The surface covered by this nanobody lay mostly along helices of its target, a bacterial DUF507 family protein. It comprised a hydrophobic patch, several charged side chains at its edges and a short loop.

Target sequence: MADQNETMSSLQQQTLSQLVKDLGIDSLPEDKQNELIIKMTEILLKRIFLETMEKLGDQGREEYEKMSEGQVEPEQVAAFFKDKIRNYDEMVETIVNEFREEMLGANS

Starting nanobody: EVQLVESGGGLVQPGGSLRLSCAASGRTFFTNAIGWFRQAPGQEREFVALIRLSSGSTDYSDSAKGRFTISRDNAKNTVYLQMNSLKPEDTGVYFCAARFALFFLWAYWGQGTQVTVSS

Folding the sequences together gives this model.
Amino acid sequence: MADQNETMSSLQQQTLSQLVKDLGIDSLPEDKQNELIIKMTEILLKRIFLETMEKLGDQGREEYEKMSEGQVEPEQVAAFFKDKIRNYDEMVETIVNEFREEMLGANS
Amino acid sequence: EVQLVESGGGLVQPGGSLRLSCAASGRTFFTNAIGWFRQAPGQEREFVALIRLSSGSTDYSDSAKGRFTISRDNAKNTVYLQMNSLKPEDTGVYFCAARFALFFLWAYWGQGTQVTVSS
Repeated sequence: MADQNETMSSLQQQTLSQLVKDLGIDSLPEDKQNELIIKMTEILLKRIFLETMEKLGDQGREEYEKMSEGQVEPEQVAAFFKDKIRNYDEMVETIVNEFREEMLGANS
Repeated sequence: EVQLVESGGGLVQPGGSLRLSCAASGRTFFTNAIGWFRQAPGQEREFVALIRLSSGSTDYSDSAKGRFTISRDNAKNTVYLQMNSLKPEDTGVYFCAARFALFFLWAYWGQGTQVTVSS
């Protein structure tokens, strides 16, 4: 499997696990749990990507595009985002929390 | 969600050729490259080639350079790996993979197609 865990903080992983419990997903049949977790993860990653591109600004996106043409490891990309975006981890946490509020509000 | 389906594997003699296909379906908006990896028995999965979806630029492993060519058919949303001058060392399961633009992670993988180079 890919080294996906190295690009997410343990706090982000704990927050996703708590969201699964808050939504009652852990009470579903396991195949449904896995399907929903995959879909939620994909939505979160897409939102993080879009916000990251916005926060980089024109110059940051240009540097990102140049990096995409090179031979770069995922860790180097993560370091680049953290260097260019002040409080990047907080930005990610905010996105996850906003997603949580949307999902819990939809159930109310 | 991206789904990847490989085809074109088989048994071929040394010096022969095969063309692998990777059909991609689903949303590829956040994917910036498609690549091929291979795994021989008892070995770790290794990179073979990639094609970047925006620029069309390619990269190859040292073992693939000069013998393999990765290409893309945008109309069919399909990526190909043309493998020429095949050697027994090329034997393995070949996987198509999609690289997610966030962190350049190879996040989506196909089931694999077997390539066997044997006399």

Residues are numbered sequentially along each chain, not by an antibody scheme. All structures were computed, and each substitution's effect on binding was likewise predicted rather than measured.

Initially, the binder's CDR3 residues Phe100 to Leu105 covered the patch, which included target Leu45, Phe49, Val77 and Phe81. CDR1 lay near target Lys46, and CDR2 hydrogen-bonded around target Glu69. Each variant was made from the best design so far, called the parent sequence.

The first variant combined Asn32→Asp and Ala101→Glu. Asn32 had grazed target Tyr64, while Ala101 rested on target Phe49 and hydrogen-bonded to Tyr64 through its backbone. With both in place, predicted binding fell. No reliable pose emerged, so the cause was uncertain, though a carboxylate beside a hydrophobic patch may have been costly to strip of water.

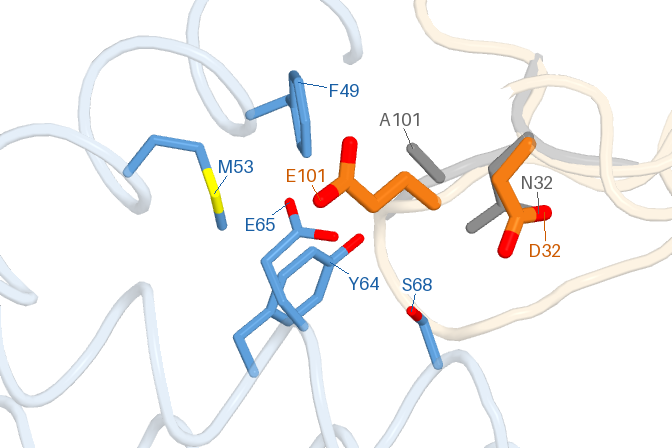
Ala101→Glu and Asn32→Asp are overlaid on the parent pose near target Phe49 and Tyr64, with old side chains gray, new ones orange and target residues blue. Here and below, any dashes link polar atoms that lie close in one sampled model; the text counts only contacts that most of the models share.

Asn32→Arg came with Arg52→Gln and Leu102→Glu. Arg52 had hydrogen-bonded to the target backbone from Ser68 to Gly70, and Leu102 had nestled against target Ile48, Phe49 and Phe81. Carrying these substitutions, the binder formed a weaker modelled interaction than the parent sequence. It could not be placed confidently, and charge at the nonpolar site of Leu102 was one plausible cause.

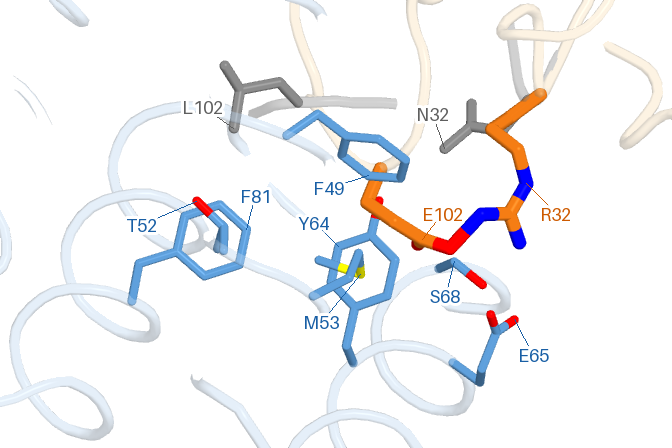
Leu102→Glu and Asn32→Arg are overlaid on the parent pose near target Phe49, Tyr64 and Phe81.

Asn32→Met and Arg52→Tyr were joined by Phe100→Val, which replaced a ring lying against target Leu45. Should the binder carry all three, the prediction ran, its affinity would fall. No dependable pose was available to explain why.

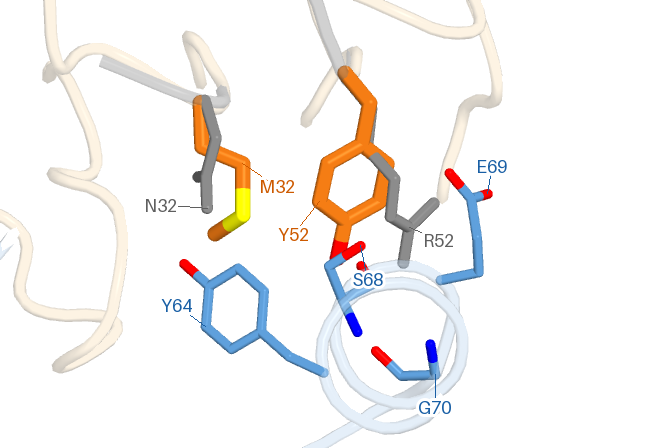
Arg52→Tyr and Asn32→Met are overlaid on the parent pose beside target Tyr64, Ser68 and Glu69.

Ser55→Ala, Arg99→Ser and Phe100→Leu altered residues that had, respectively, hydrogen-bonded to Glu69, brushed Ser68 and leaned on Leu45 of the target. With these in place, computed binding dropped. The complex was poorly defined, and no single substitution could be blamed.

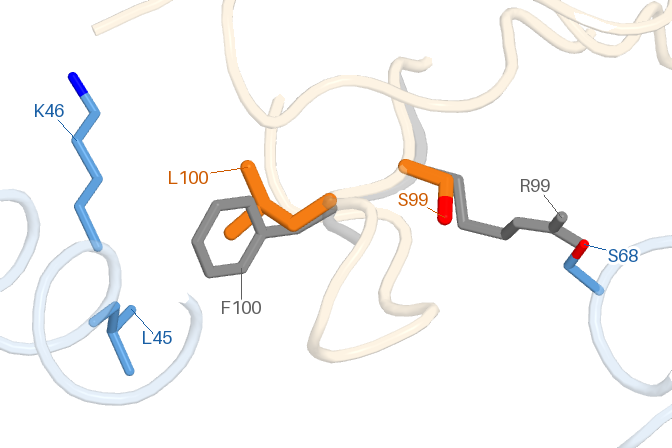
Phe100→Leu and Arg99→Ser are overlaid on the parent pose near target Leu45, Lys46 and Ser68.

Phe30→Tyr was paired with Leu102→Phe. Phe30, in CDR1, had lain against target Lys46, Phe49 and Leu50. Carrying the pair, the binder made a weaker predicted interaction than the parent sequence. Its placement was uncertain, but a rigid ring may have fitted poorly where Leu102 had been.

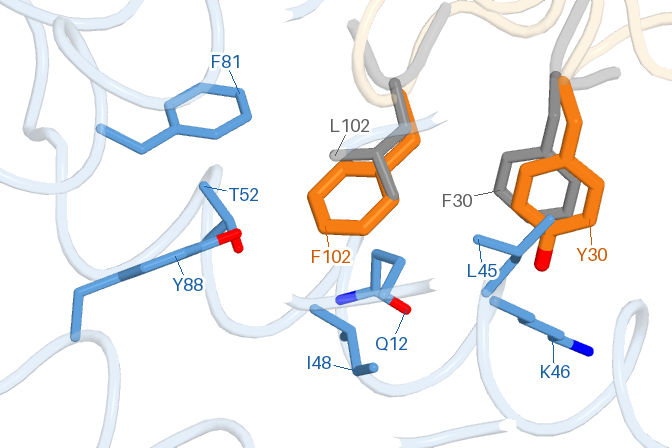
Leu102→Phe and Phe30→Tyr are shown with target Lys46, Ile48 and Phe81.

Phe100→Ile, Phe103→Ala and Phe104→Leu exchanged three CDR3 rings for aliphatic side chains. Phe103 had touched target Val77, Ala78 and Phe81, and Phe104 target Tyr64, Met67, Ser68, Val72 and Val77. Were the binder to carry this set, its affinity was expected to decline. No convincing pose resulted; perhaps too much hydrophobic surface had gone at once.

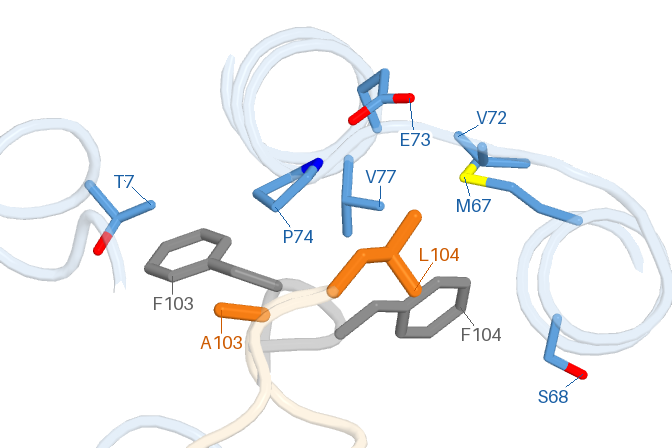
Phe104→Leu and Phe103→Ala are overlaid on the parent pose near target Met67, Val72 and Val77.

Phe30→Asp and Leu102→Tyr accompanied Leu105→Lys, at a position that had contacted target Thr7 and Pro74. With the three in place, modelled binding fell. The new contacts could not be established, though putting charges at two packing positions could have contributed.

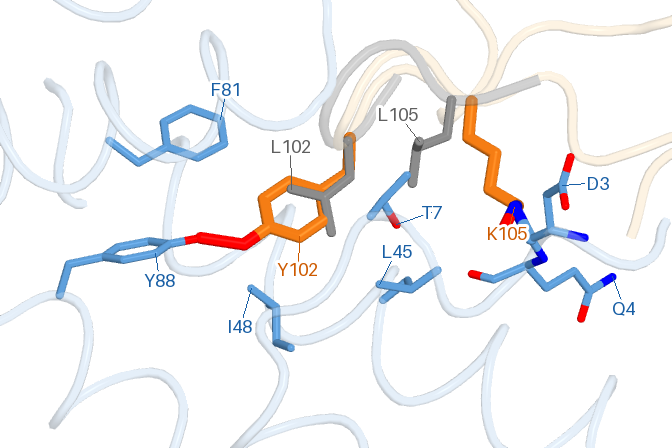
Leu102→Tyr and Leu105→Lys are shown with target Thr7, Ile48 and Phe81.

Phe29→Ile changed a residue with no consistent target contact, while Arg52→Tyr and Leu102→Val changed those facing the loop and the patch. Carrying them, the binder formed a weaker computed interaction than the parent sequence, still the starting nanobody. Again the pose was unreliable; valine may have been too short to replace Leu102.

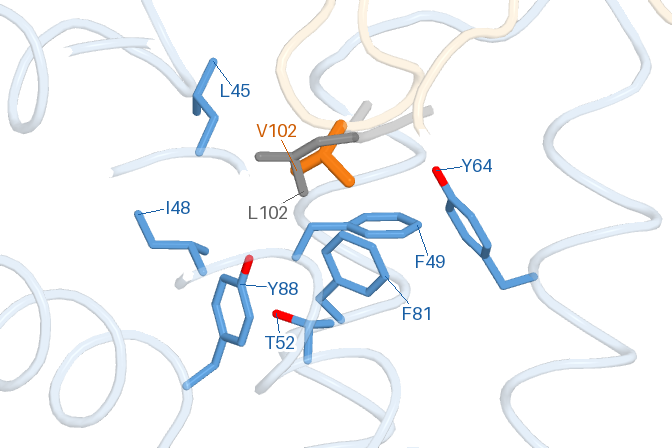
Leu102→Val is shown among target Ile48, Phe49 and Phe81.

Tyr108→Arg was made alone, at a CDR3 residue that had only skimmed target Glu42. Should the binder carry it, the prediction indicated, its affinity would rise. Arg108 formed a salt bridge with Glu42, which probably outweighed the loss of packing between Leu102 and target Phe81 and between Phe103 and target Val77. This variant became the parent sequence.

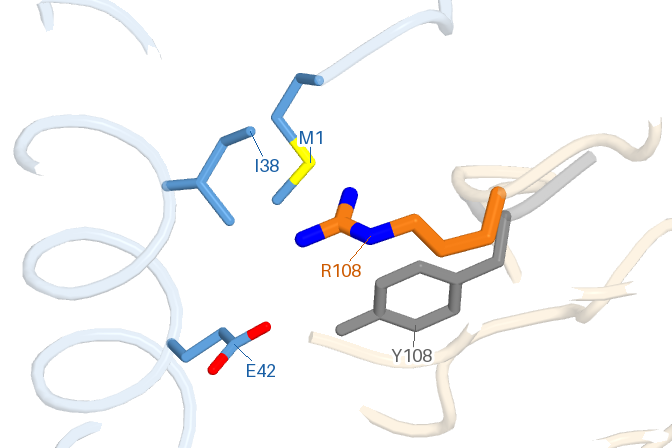
Tyr108→Arg is shown beside target Ile38 and Glu42.

Arg27→His, Phe100→Leu and Phe104→Leu followed. In the parent sequence, Arg27 had also formed a salt bridge with target Glu42, while the two rings met target Leu45 and the region around target Met67. With these substitutions in place, predicted binding rose sharply, and all were kept.

His27 made no lasting contact, Leu100 only brushed target Leu45, and Leu104 retained target Ser68, Val72 and Val77. Binder Arg52 lost its hydrogen bonds to the target backbone, but binder Phe47 and Leu50 gained packing on the target loop at Gly70 and Gln71. Smaller side chains may have let the nanobody settle differently. Both leucines had appeared in unfavorable combinations, a reminder that a group's outcome need not apply to each member.

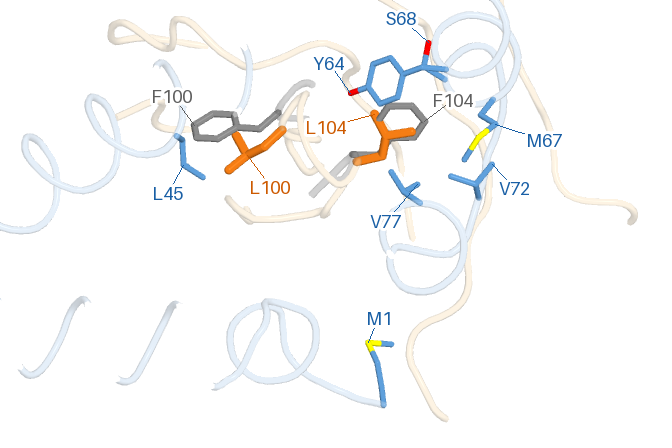
Phe104→Leu and Phe100→Leu are shown with target Leu45, Ser68, Val72 and Val77.

Leu102→Arg replaced a side chain surrounded by target Ile48, Phe49, Thr52 and Phe81. Carrying it, the binder formed a far weaker modelled interaction than the parent sequence. No trustworthy pose remained. This lone substitution suggested that the largely nonpolar pocket could not accommodate a long, charged side chain.

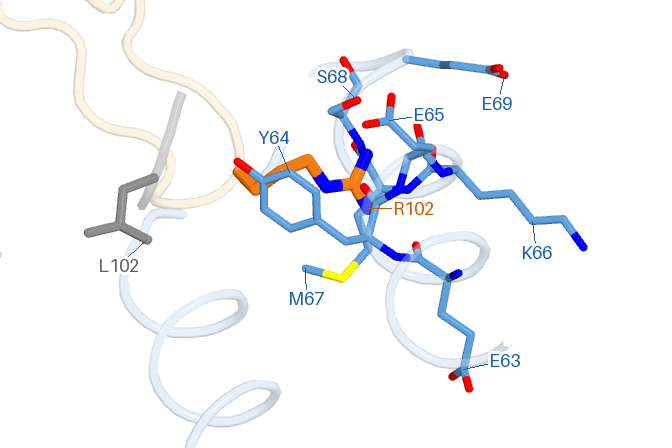
Leu102→Arg is overlaid on the parent pose, with target Glu63 through Glu69 drawn.

Ala101→Ile and Leu105→Val reshaped the residues facing target Phe49 and target Thr7 and Pro74, respectively. Were the binder to carry both, its affinity was expected to increase. Ile101 now reached target Leu45 as well, as did binder Leu102, while Val105 kept its predecessor's partners. Fuller coverage of the patch was the likely benefit, and the pair was carried forward.

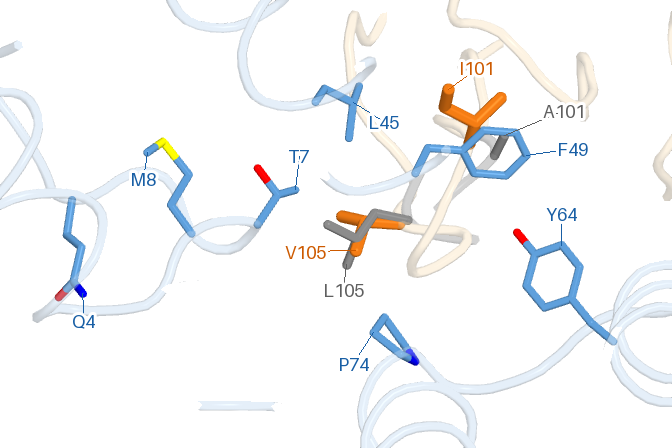
Leu105→Val and Ala101→Ile are shown with target Thr7, Leu45, Phe49 and Pro74.

Phe30→Ile was combined with Leu50→Met and Asp59→Leu. Phe30 had by then lain against target Glu42, Leu45 and Lys46; both CDR2 residues had met target Gly70 and Gln71. With these in place, computed binding rose, giving a new parent sequence. Ile30 kept target Glu42 and Leu45, Met50 touched target Glu69 and Gly70, and Leu59 kept Gly70 but lost the aspartate's hydrogen bond to the Gln71 backbone. The gain may have arisen elsewhere, as binder Arg52 and Arg99 settled against target Ser68 and Phe103 reached target Met8.

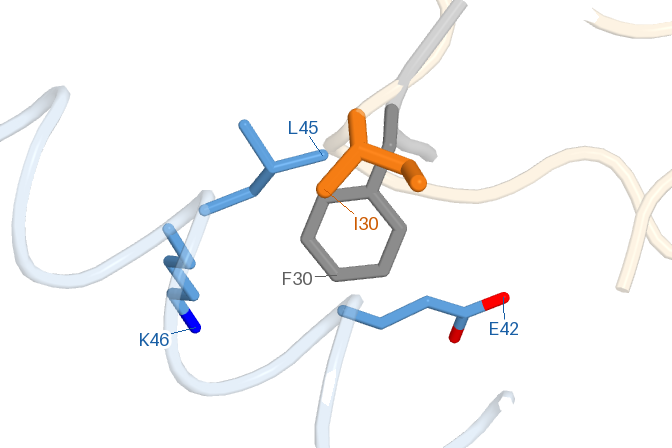
Phe30→Ile is shown beside target Glu42, Leu45 and Lys46.

Leu59→Asn, Leu102→Asn and Phe103→Trp changed the contact with target Gly70, the pocket leucine, and the ring spanning target Met8, Pro74, Val77, Ala78 and Phe81. Carrying them, the binder made a much weaker predicted interaction than the parent sequence. Asn59 and Trp103 preserved those partners, and Trp103 added a hydrogen bond to target Tyr88. Asn102 hydrogen-bonded to the backbone of target Leu45 but lost target Ile48, Phe49, Thr52 and Phe81. The new polar bonds apparently could not repay the lost packing.

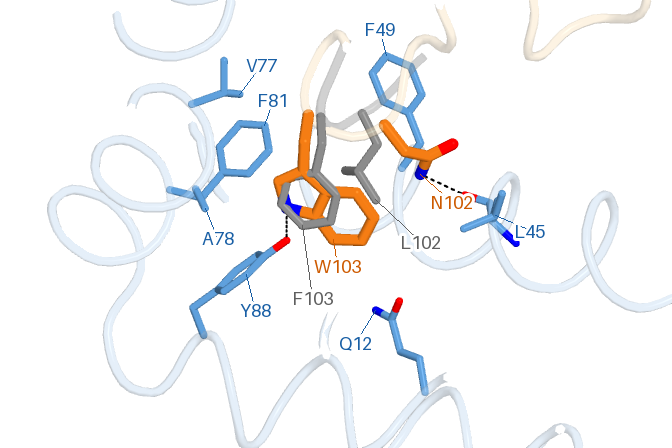
Phe103→Trp and Leu102→Asn are shown with target Leu45, Phe81 and Tyr88.

Ser57→Tyr enlarged a CDR2 residue that scarcely reached target Glu69. Should the binder carry it, the prediction ran, its affinity would hold about steady. Tyr57 lay against Glu69, but binder Arg52 lost its packing there and Phe103 left target Met8, suggesting an even trade. The parent sequence was retained.

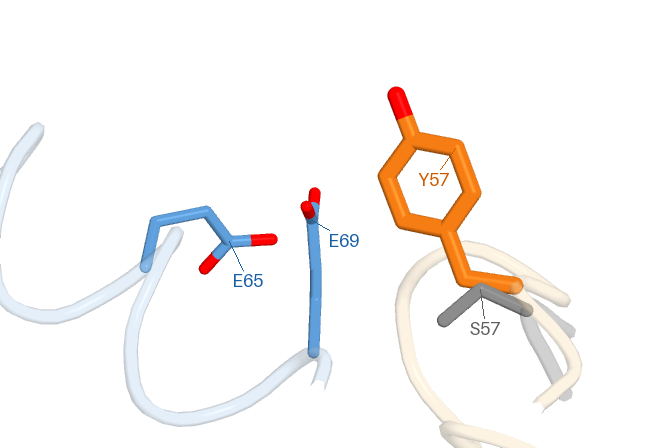
Ser57→Tyr is shown beside target Glu65 and Glu69.

Ser57→Met came with Ile101→Ser, opposite target Phe49, and Phe103→Gly, opposite the target stretch from Pro74 to Phe81. With these in place, modelled binding fell steeply. Met57 contacted target Glu69, and Ser101 kept Phe49 while its backbone hydrogen-bonded to target Tyr64. Gly103, however, made only glancing contacts, and Leu102 lost target Leu45 and Thr52. Removing the ring was the likeliest cause, although it was not tested alone.

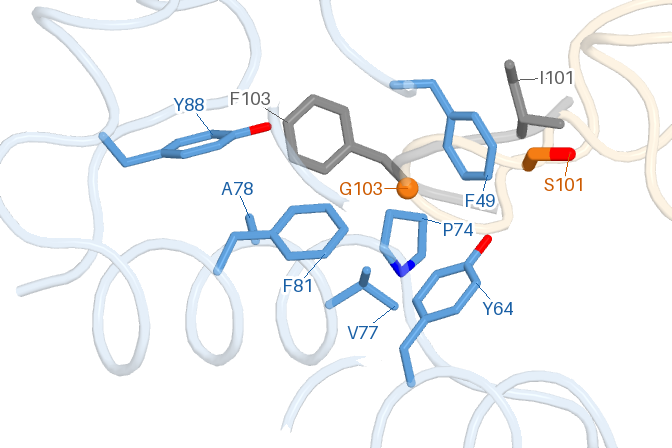
Phe103→Gly and Ile101→Ser are shown with target Phe49, Pro74, Val77 and Phe81.

The best design overall carried Arg27→His, Phe30→Ile, Leu50→Met, Asp59→Leu, Phe100→Leu, Ala101→Ile, Phe104→Leu, Leu105→Val and Tyr108→Arg. Its interface was confidently modelled, and its predicted binding far exceeded that of the starting nanobody.

Final nanobody: EVQLVESGGGLVQPGGSLRLSCAASGHTFITNAIGWFRQAPGQEREFVAMIRLSSGSTLYSDSAKGRFTISRDNAKNTVYLQMNSLKPEDTGVYFCAARLILFLVWARWGQGTQVTVSS

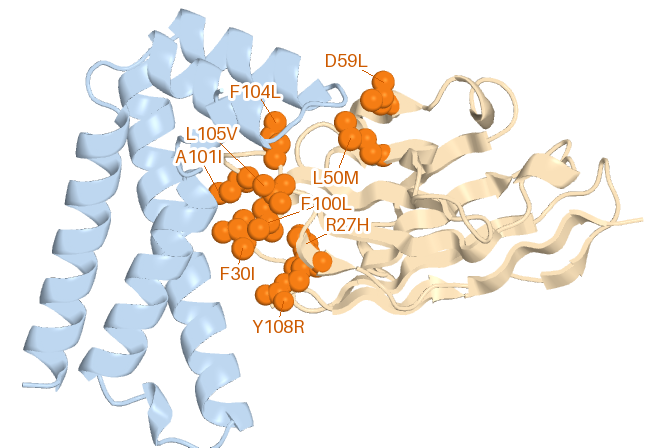
The final complex is shown with the target pale blue, the binder pale orange and side chains that differ from the start as orange spheres.

The predictions favored a hydrophobic CDR3 centered on Leu102, among target Leu45, Ile48, Phe49, Thr52 and Phe81, and on Phe103, across target Pro74, Val77 and Ala78. Around these, they favored aliphatic side chains at binder positions 30, 100, 101, 104 and 105, and nonpolar ones at 50 and 59 against the target loop, although those preferences emerged only in combinations. The one gain traced to a single substitution came from arginine at binder position 108, near target Glu42, though its salt bridge was not among the final model's contacts. The changes to avoid were charge or polarity at position 102 and loss of the large side chain at 103. Even other hydrophobic residues at 102 appeared only in variants with weaker predicted binding, leaving leucine the best-supported choice.